Target, a DUF2441 domain-containing protein from an unclassified Rhizobium: MITMSETLFHFAPTKLGPGSIIEPGNWGRILKRYNTVNNNGWIIARELLFEGVRTHMFPDKPSRLSSSFAFRTKVEADRYQQANDGNLLNVLHEVEIADRALPQHEGRLRHLDWPEQGVPFLDPTRLKAMQYWQGIGNGDAEIVTASPLRILRAL

Starting design, a 67-residue minibinder: SEKRRKAAADYIRLQREFMRDVFSPADEGTANYQLVRAVAEAEAEIMVEAGIFKSSEELRAYVRENV

In silico complex, binder last:
Amino acid sequence: MITMSETLFHFAPTKLGPGSIIEPGNWGRILKRYNTVNNNGWIIARELLFEGVRTHMFPDKPSRLSSSFAFRTKVEADRYQQANDGNLLNVLHEVEIADRALPQHEGRLRHLDWPEQGVPFLDPTRLKAMQYWQGIGNGDAEIVTASPLRILRAL
Amino acid sequence: SEKRRKAAADYIRLQREFMRDVFSPADEGTANYQLVRAVAEAEAEIMVEAGIFKSSEELRAYVRENV
């Protein structure tokens, strides 16, 4: 839980001024615009499986579909951008959680990866969902929160 | 409990919204559609195994009346 005034990091598609508010739920809205022309079906299946596990096993954790996302460190944000060509035009911002009383979770990004080829989807992905919501594992993480994010400054 | 049942109904409603909004009837034979359907079916089985509903029949009846 982020309980102190801690600066977090967030990508947005344009430069935003101090005090701007990023409303939660963007990822869920993006997913509903997906279609069958590309590989988005596995992403939708993953997100619905993660939300199912959350609903049944971790109901106090924030839903990814109605949340805001941030990185705890600039280094993790930079690594994410370098690994994701689609993020090259986004602008990194320093942000803070606007309402720290709302649910937060730190989940390891590795659990969001597609399973290796030849591995069935459901059981391995359910295990990843369990680990993601438990907050265990190694590697870079994301902060998920039901709170809006407040822009502190563009970087 | 009824809190858990309401949460389950909300989740099923979410699944139906995604299936309605992302897929069309023409997509029913595609691998993407079948994968998302498989997730929905697996989650329904978990609801029964977890004791949220006593049986698949009870789950379907609850969904019919609340979703």

The site was a largely helical face of the target, with nonpolar Ile44, Ala45, Leu48 and Leu49 at its center and Lys32, Tyr34, Thr36, His56 and Arg126 around them. The binder met it with its first two helices and the loop between them. Every structure and binding outcome here was computed, and nothing was measured. Mutations always refer to the binder.

## Round 1

With Tyr11Phe and Phe18Tyr in helix 1, the predicted interaction suffered badly. Binder Tyr11 had hydrogen-bonded to the backbone of target Leu48, while Phe18 had rested against the target's Leu31, Lys32 and Leu48. The variant could not be placed reliably on the target. Removing a bonding hydroxyl from one ring and adding a hydroxyl in mostly nonpolar surroundings could each have been costly. The starting design remained the running best.

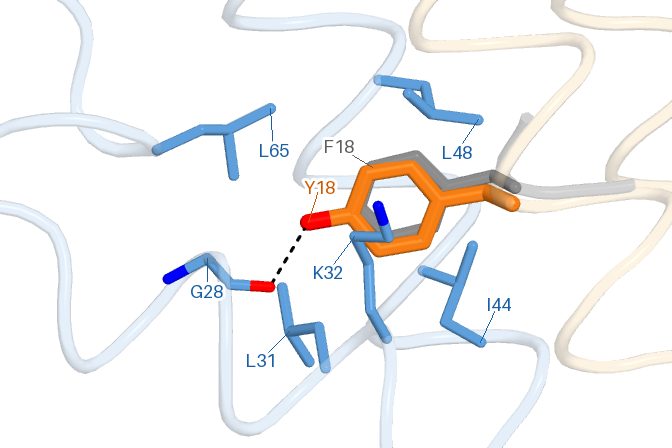
Phe18Tyr near target Leu31, Lys32, Ile44 and Leu48, with the old side chain gray, the new one orange and target residues blue. These views use one predicted model apiece and draw its polar contacts as dashes; the text goes by what most predictions agree on, which may be fewer bonds.

## Round 2

The binder with Ala38Leu roughly matched the running best in predicted binding. Alanine at this helix 2 position only grazed target Leu122, and leucine did no more, so the extra bulk apparently found nothing to fill. The mutation was not kept.

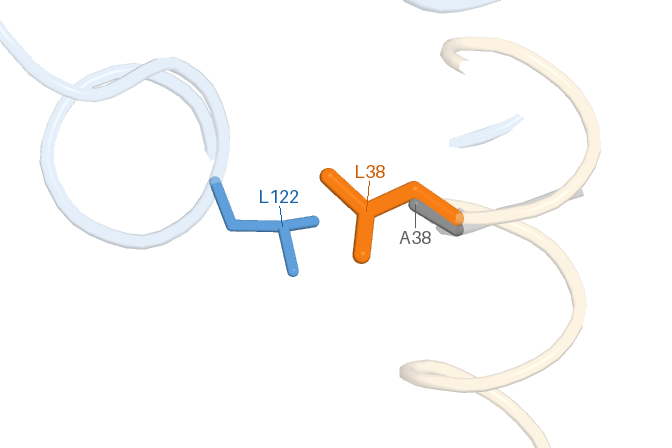
Ala38Leu beside target Leu122.

## Round 3

Asn32Ser with Glu43Met, both in helix 2, was a winner for predicted binding. Binder Glu43 had formed a hydrogen bond with target His56 and a salt bridge with Arg126. Methionine gave up both, kept the contact with target Gly52 and reached Leu49, suggesting that a flexible nonpolar chain suited this spot. Binder Ser32 only brushed target Gly41, where asparagine had packed. Neither mutation was tested alone, and both entered the running best.

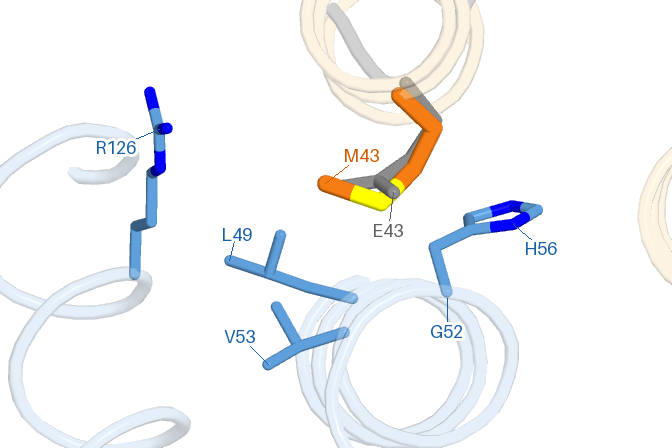
Glu43Met among target Leu49, Gly52, Val53, His56 and Arg126.

## Round 4

Tyr11Asp and Glu49Gln sharply weakened the predicted interaction, and no dependable complex emerged. Binder Tyr11 had lain across the target's Leu48, Glu51 and Gly52, so aspartate would have replaced a broad ring with a short acid near another acid. Glutamine also removed the charge through which binder Glu49, in helix 2, had paired with target Arg126. This round could not separate the effects, and both mutations were dropped.

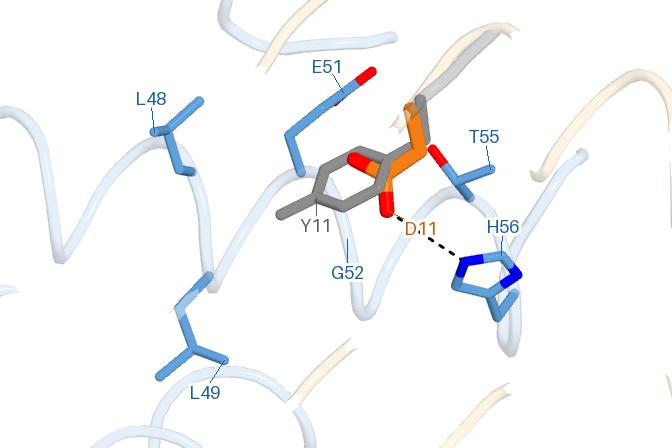
Tyr11Asp near target Leu48, Glu51, Gly52 and His56.

## Round 5

The binder with Ile46Leu was predicted to outbind the running best. Isoleucine had leaned on target Arg126, whereas leucine settled against His56 and Met57. Leucine branches farther from the backbone, which probably let it reach this patch from helix 2. The gain belonged to this single mutation, which was carried forward.

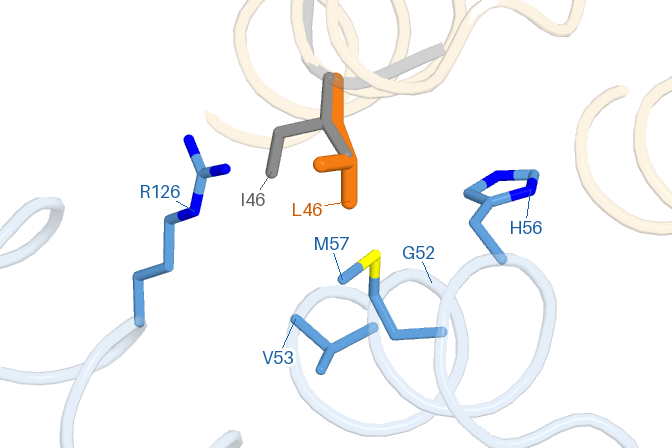
Ile46Leu with target His56, Met57 and Arg126.

## Round 6

Val22Asn with Ala50Leu counted as a winner in the predictions. At the end of helix 1, valine had touched target Tyr34. Asparagine kept that contact, added Ile44 and hydrogen-bonded to the target backbone at Leu31 and Tyr34. In helix 2, binder Leu50 reached target His56 and Met57, where alanine had made no lasting contact.

Binder Tyr11 also gained contact with His56, while Asp21 lost its salt bridge to target Lys32. Either the backbone bonds or the added nonpolar cover could explain the improvement, and both mutations were kept.

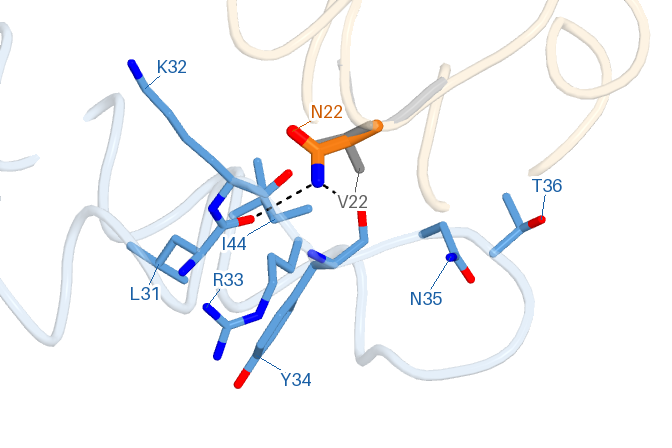
Val22Asn beside target Leu31, Lys32, Tyr34 and Ile44.

## Round 7

The modelled interaction suffered heavily with Ala8Tyr and Asn22Thr. Threonine still touched target Ile44 but made none of asparagine's backbone hydrogen bonds, perhaps for lack of reach. In helix 1, the new Tyr8 pressed on target His56, which alanine had only skimmed, while binder Tyr11, Leu50 and Ile52 all lost that residue. The ring may have displaced better partners. Both mutations were discarded.

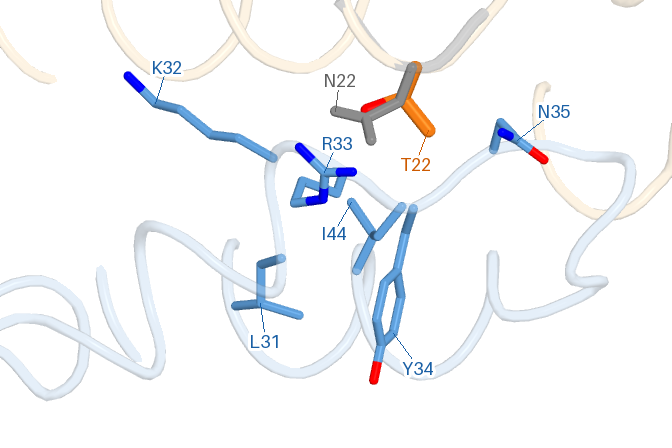
Asn22Thr near target Leu31, Lys32, Tyr34 and Ile44.

## Round 8

The Arg5Lys binder was about level with the running best in predicted binding. Neither side chain at this helix 1 position held a contact with the target, and the charge was conserved. Binder Asn22 picked up a contact with target Lys32, to no evident benefit. Arg5 stayed.

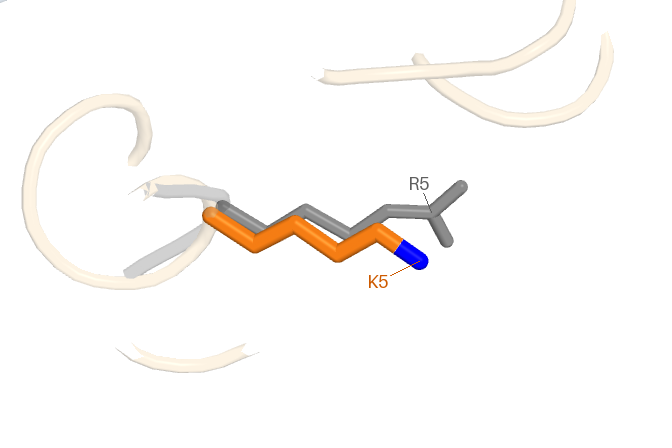
Arg5Lys, with no target residue close enough to be drawn.

## Round 9

The combination of Asp21Leu, Phe23Met, Leu35Phe and Leu46Ala was a heavy loser for predicted binding and gave no trustworthy bound structure. Binder Asp21 had been peripheral, but Phe23 in the loop had covered target Thr36, Leu35 in helix 2 had fitted against Trp42, Ala45 and Phe121, and Leu46 had met His56 and Met57. Phenylalanine may have crowded its site and alanine may have left a gap, though no single cause could be identified. None was kept.

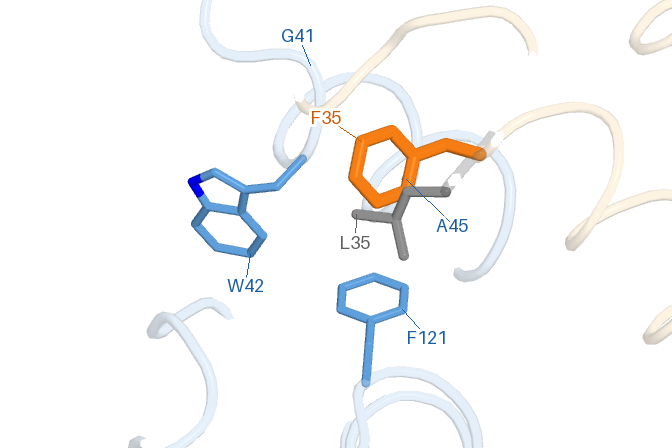
Leu35Phe, with the variant laid onto the earlier design's pose, near target Gly41, Trp42, Ala45 and Phe121.

## Round 10

With Ile52Ala, the predicted interaction suffered. From the loop after helix 2, binder Ile52 had packed against target His56. Alanine no longer held that contact, and binder Tyr11 lost His56 as well. Isoleucine therefore seemed to support a nonpolar cluster around the histidine, and it was retained.

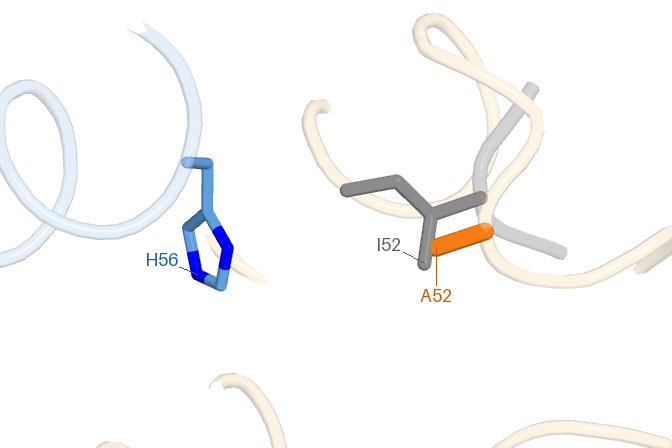
Ile52Ala next to target His56.

## Round 11

The binder with Val39Trp and Met43Val was predicted to fall far short of the running best, and its position on the target was unresolved. Binder Val39 had nestled against the target's Ala45, Leu48 and Leu49, where tryptophan probably had too little room. One helical turn along, valine may have been too short to replace Met43 against target Gly52 and Val53. The pair was rejected.

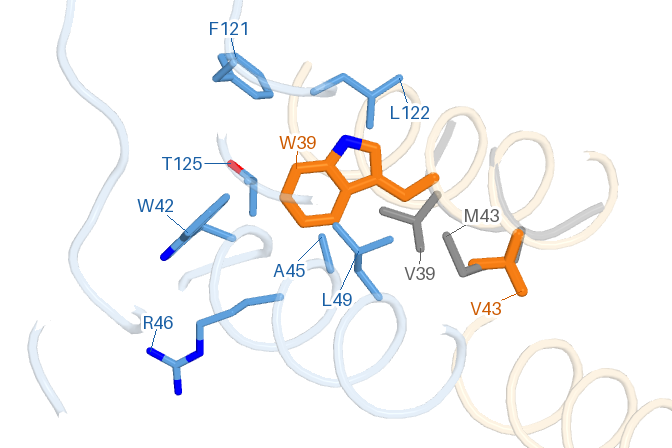
Val39Trp and Met43Val near target Trp42, Ala45, Leu49, Phe121 and Leu122.

## Round 12

Lys6Ala, Glu28Lys, Thr30Ser and Ala61Glu together made a winner for predicted binding. Position 6 lay in helix 1, positions 28 and 30 in the loop after it, and position 61 in helix 3. None held a contact with the target before or after. Binder Phe18 and Phe23 both gained contact with target Ile44, so a small shift in the binder's shape was possible, but the contacts did not explain how it would arise. All four joined the running best.

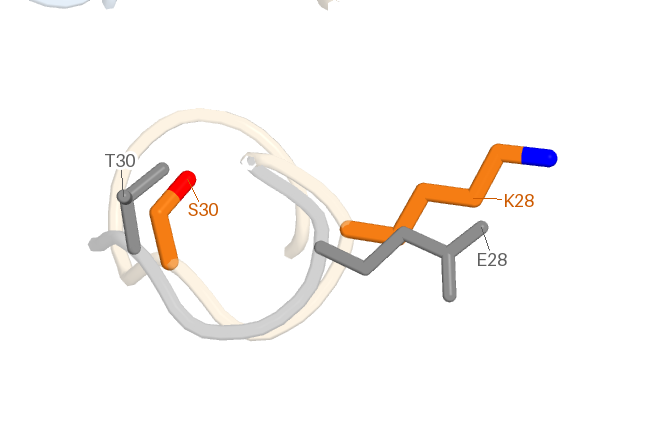
Thr30Ser and Glu28Lys, with no target residue near enough to be drawn.

## Round 13

Leu14Trp alone did great harm to the predicted interaction. Like leucine, tryptophan reached from helix 1 to target Leu48 and Leu65, but its neighbors lost their hold. Binder Glu17 lost its salt bridge to target Lys32, Phe18 came off Leu48, and Asn22 lost its bond to the Leu31 backbone. A new contact from binder Val36 to target Leu48 did not compensate. The large ring probably wedged helix 1 out of place, and Leu14 stayed.

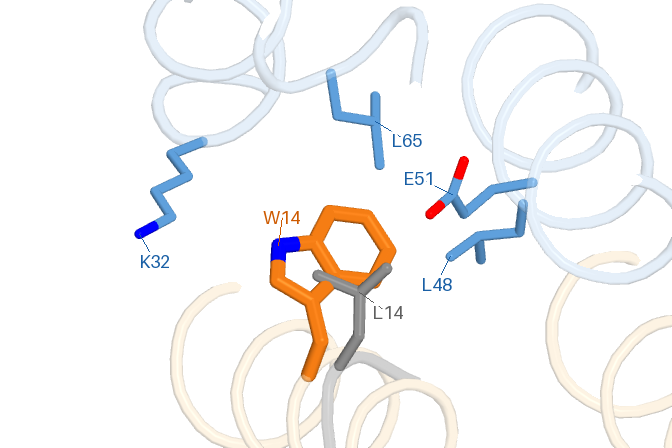
Leu14Trp among target Lys32, Leu48, Glu51 and Leu65.

## Round 14

The binder with Tyr11His and Phe18Val greatly underperformed the running best in the predictions. Histidine hydrogen-bonded to the target backbone at Leu48 and Gly52 but lost tyrosine's packing on Leu48 and His56. Valine kept only target Leu48, giving up Leu31, Lys32 and Ile44. Binder Asn22 also lost backbone bonds to target Leu31 and Lys32. Hydrogen bonding at position 11 apparently could not offset the losses that came with two smaller side chains, and neither was kept.

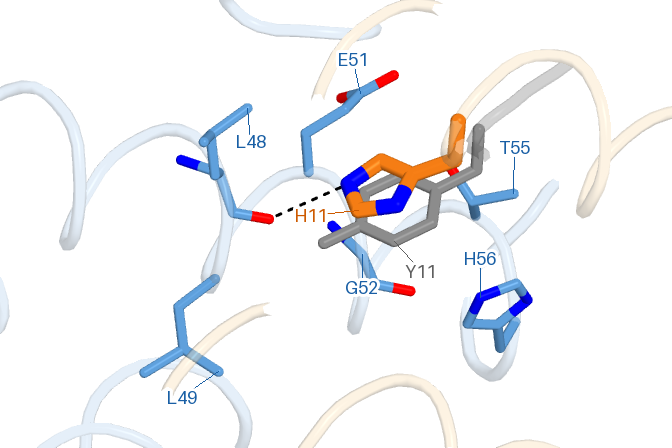
Tyr11His near target Leu48, Glu51, Gly52 and His56.

## Round 15

Ala7Ser with Glu49Ala was about neutral for predicted binding. Serine in helix 1 grazed target Thr55, as alanine had. Binder Ala49 gave up the salt bridge to target Arg126, which thus appeared dispensable and pointed to Tyr11Asp as the likelier culprit in round 4. The running best was unchanged.

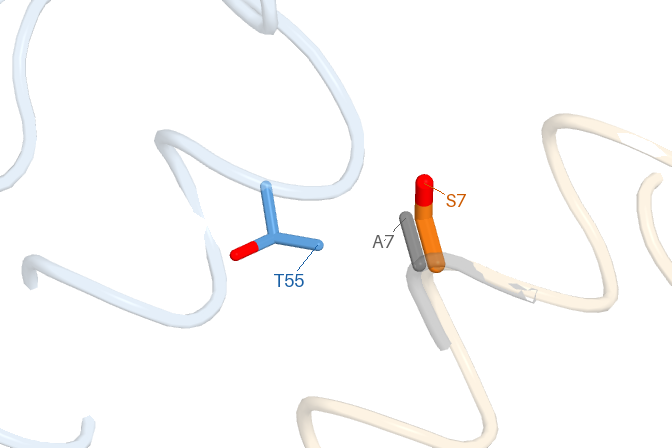
Ala7Ser beside target Thr55.

## Round 16

The computed interaction suffered with Leu14Tyr and Val36Leu. In helix 2, leucine touched target Ile44 and Ala45 just as valine had. Binder Tyr14 kept target Leu48 and Leu65 and added Lys32, but Glu17, Phe18 and Asn22 lost the same contacts as with Leu14Trp. That repetition suggested that a bulky ring at position 14 was again responsible, although Val36Leu was not tested separately. Both were dropped.

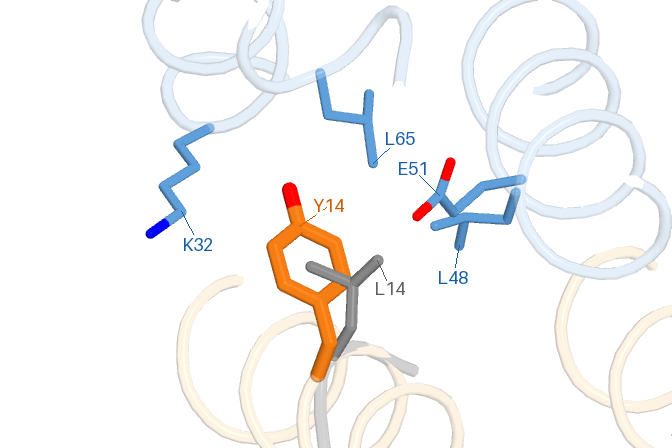
Leu14Tyr among target Lys32, Leu48, Glu51 and Leu65.

## Round 17

The binder with Met47Phe and Arg60Ile was predicted to bind far less well than the running best. Phenylalanine in helix 2 touched target His56, as methionine had, but binder Tyr11 lost its contact there. Hydrogen bonds from binder Arg4 to the His56 backbone and from Asn22 to the target Lys32 backbone also disappeared. The rigid ring may have disturbed the cluster around His56. Position 60, in helix 3, held no target contact either way, though an effect on the fold remained possible. Neither mutation was kept.

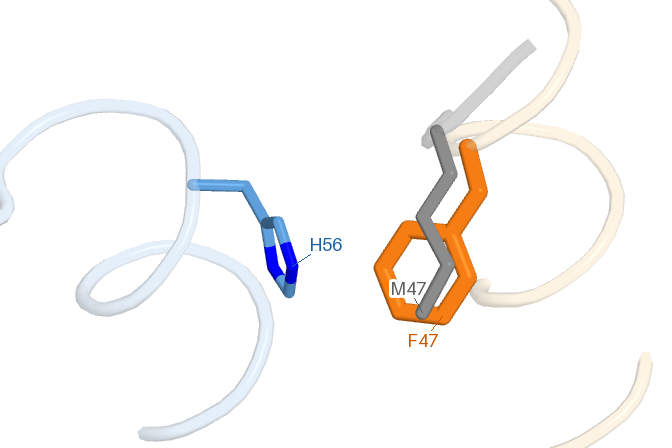
Met47Phe next to target His56.

## The overall best design

The best design came from round 12: SEKRRAAAADYIRLQREFMRDNFSPADKGSASYQLVRAVAEAMAELMVELGIFKSSEELREYVRENV

It carried Lys6Ala, Val22Asn, Glu28Lys, Thr30Ser, Asn32Ser, Glu43Met, Ile46Leu, Ala50Leu and Ala61Glu, and its predicted binding was far better than that of the starting design.

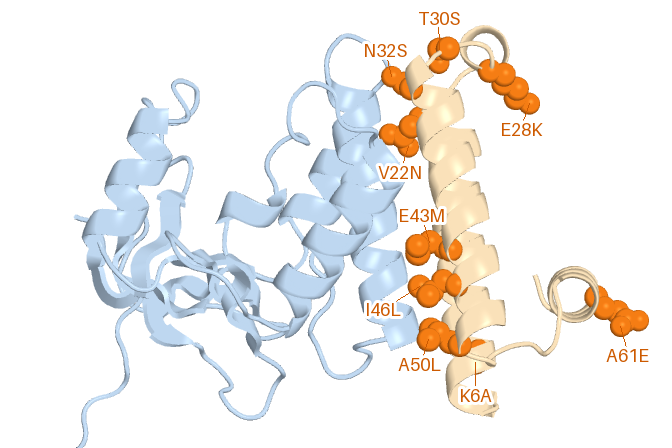
The whole final complex, with the target pale blue, the binder pale orange and the side chains that differ from the start as orange spheres.

## What the target wanted

The predictions favored a closely fitted nonpolar center. Binder Tyr11, Leu14 and Phe18 surrounded target Leu48, with the tyrosine also bonding to its backbone, while Leu35, Val36 and Val39 covered target Ala45 and its neighbors. Every variant that altered these positions fared worse, though most carried several mutations. The clearest evidence was at position 14, where leucine was preferred to large aromatic rings.

Around the target's Gly52, His56 and Met57, the predictions favored nonpolar, nonaromatic side chains: binder Met43, Leu46, Met47, Leu50 and Ile52. Single mutations directly supported leucine at 46 and isoleucine at 52. At the other end, the preferred designs had binder Asn22 bonding to the target backbone at Leu31, Lys32 and Tyr34, with Phe23 over Thr36 and Ile44 and Glu17 paired with Lys32. Salt bridges to target Arg126 appeared optional.

The changes to avoid, as far as the predictions showed, were those that shrank the aromatic anchors at 11 and 18, forced large rings into the center or beside target His56, or removed the nonpolar cover from that histidine.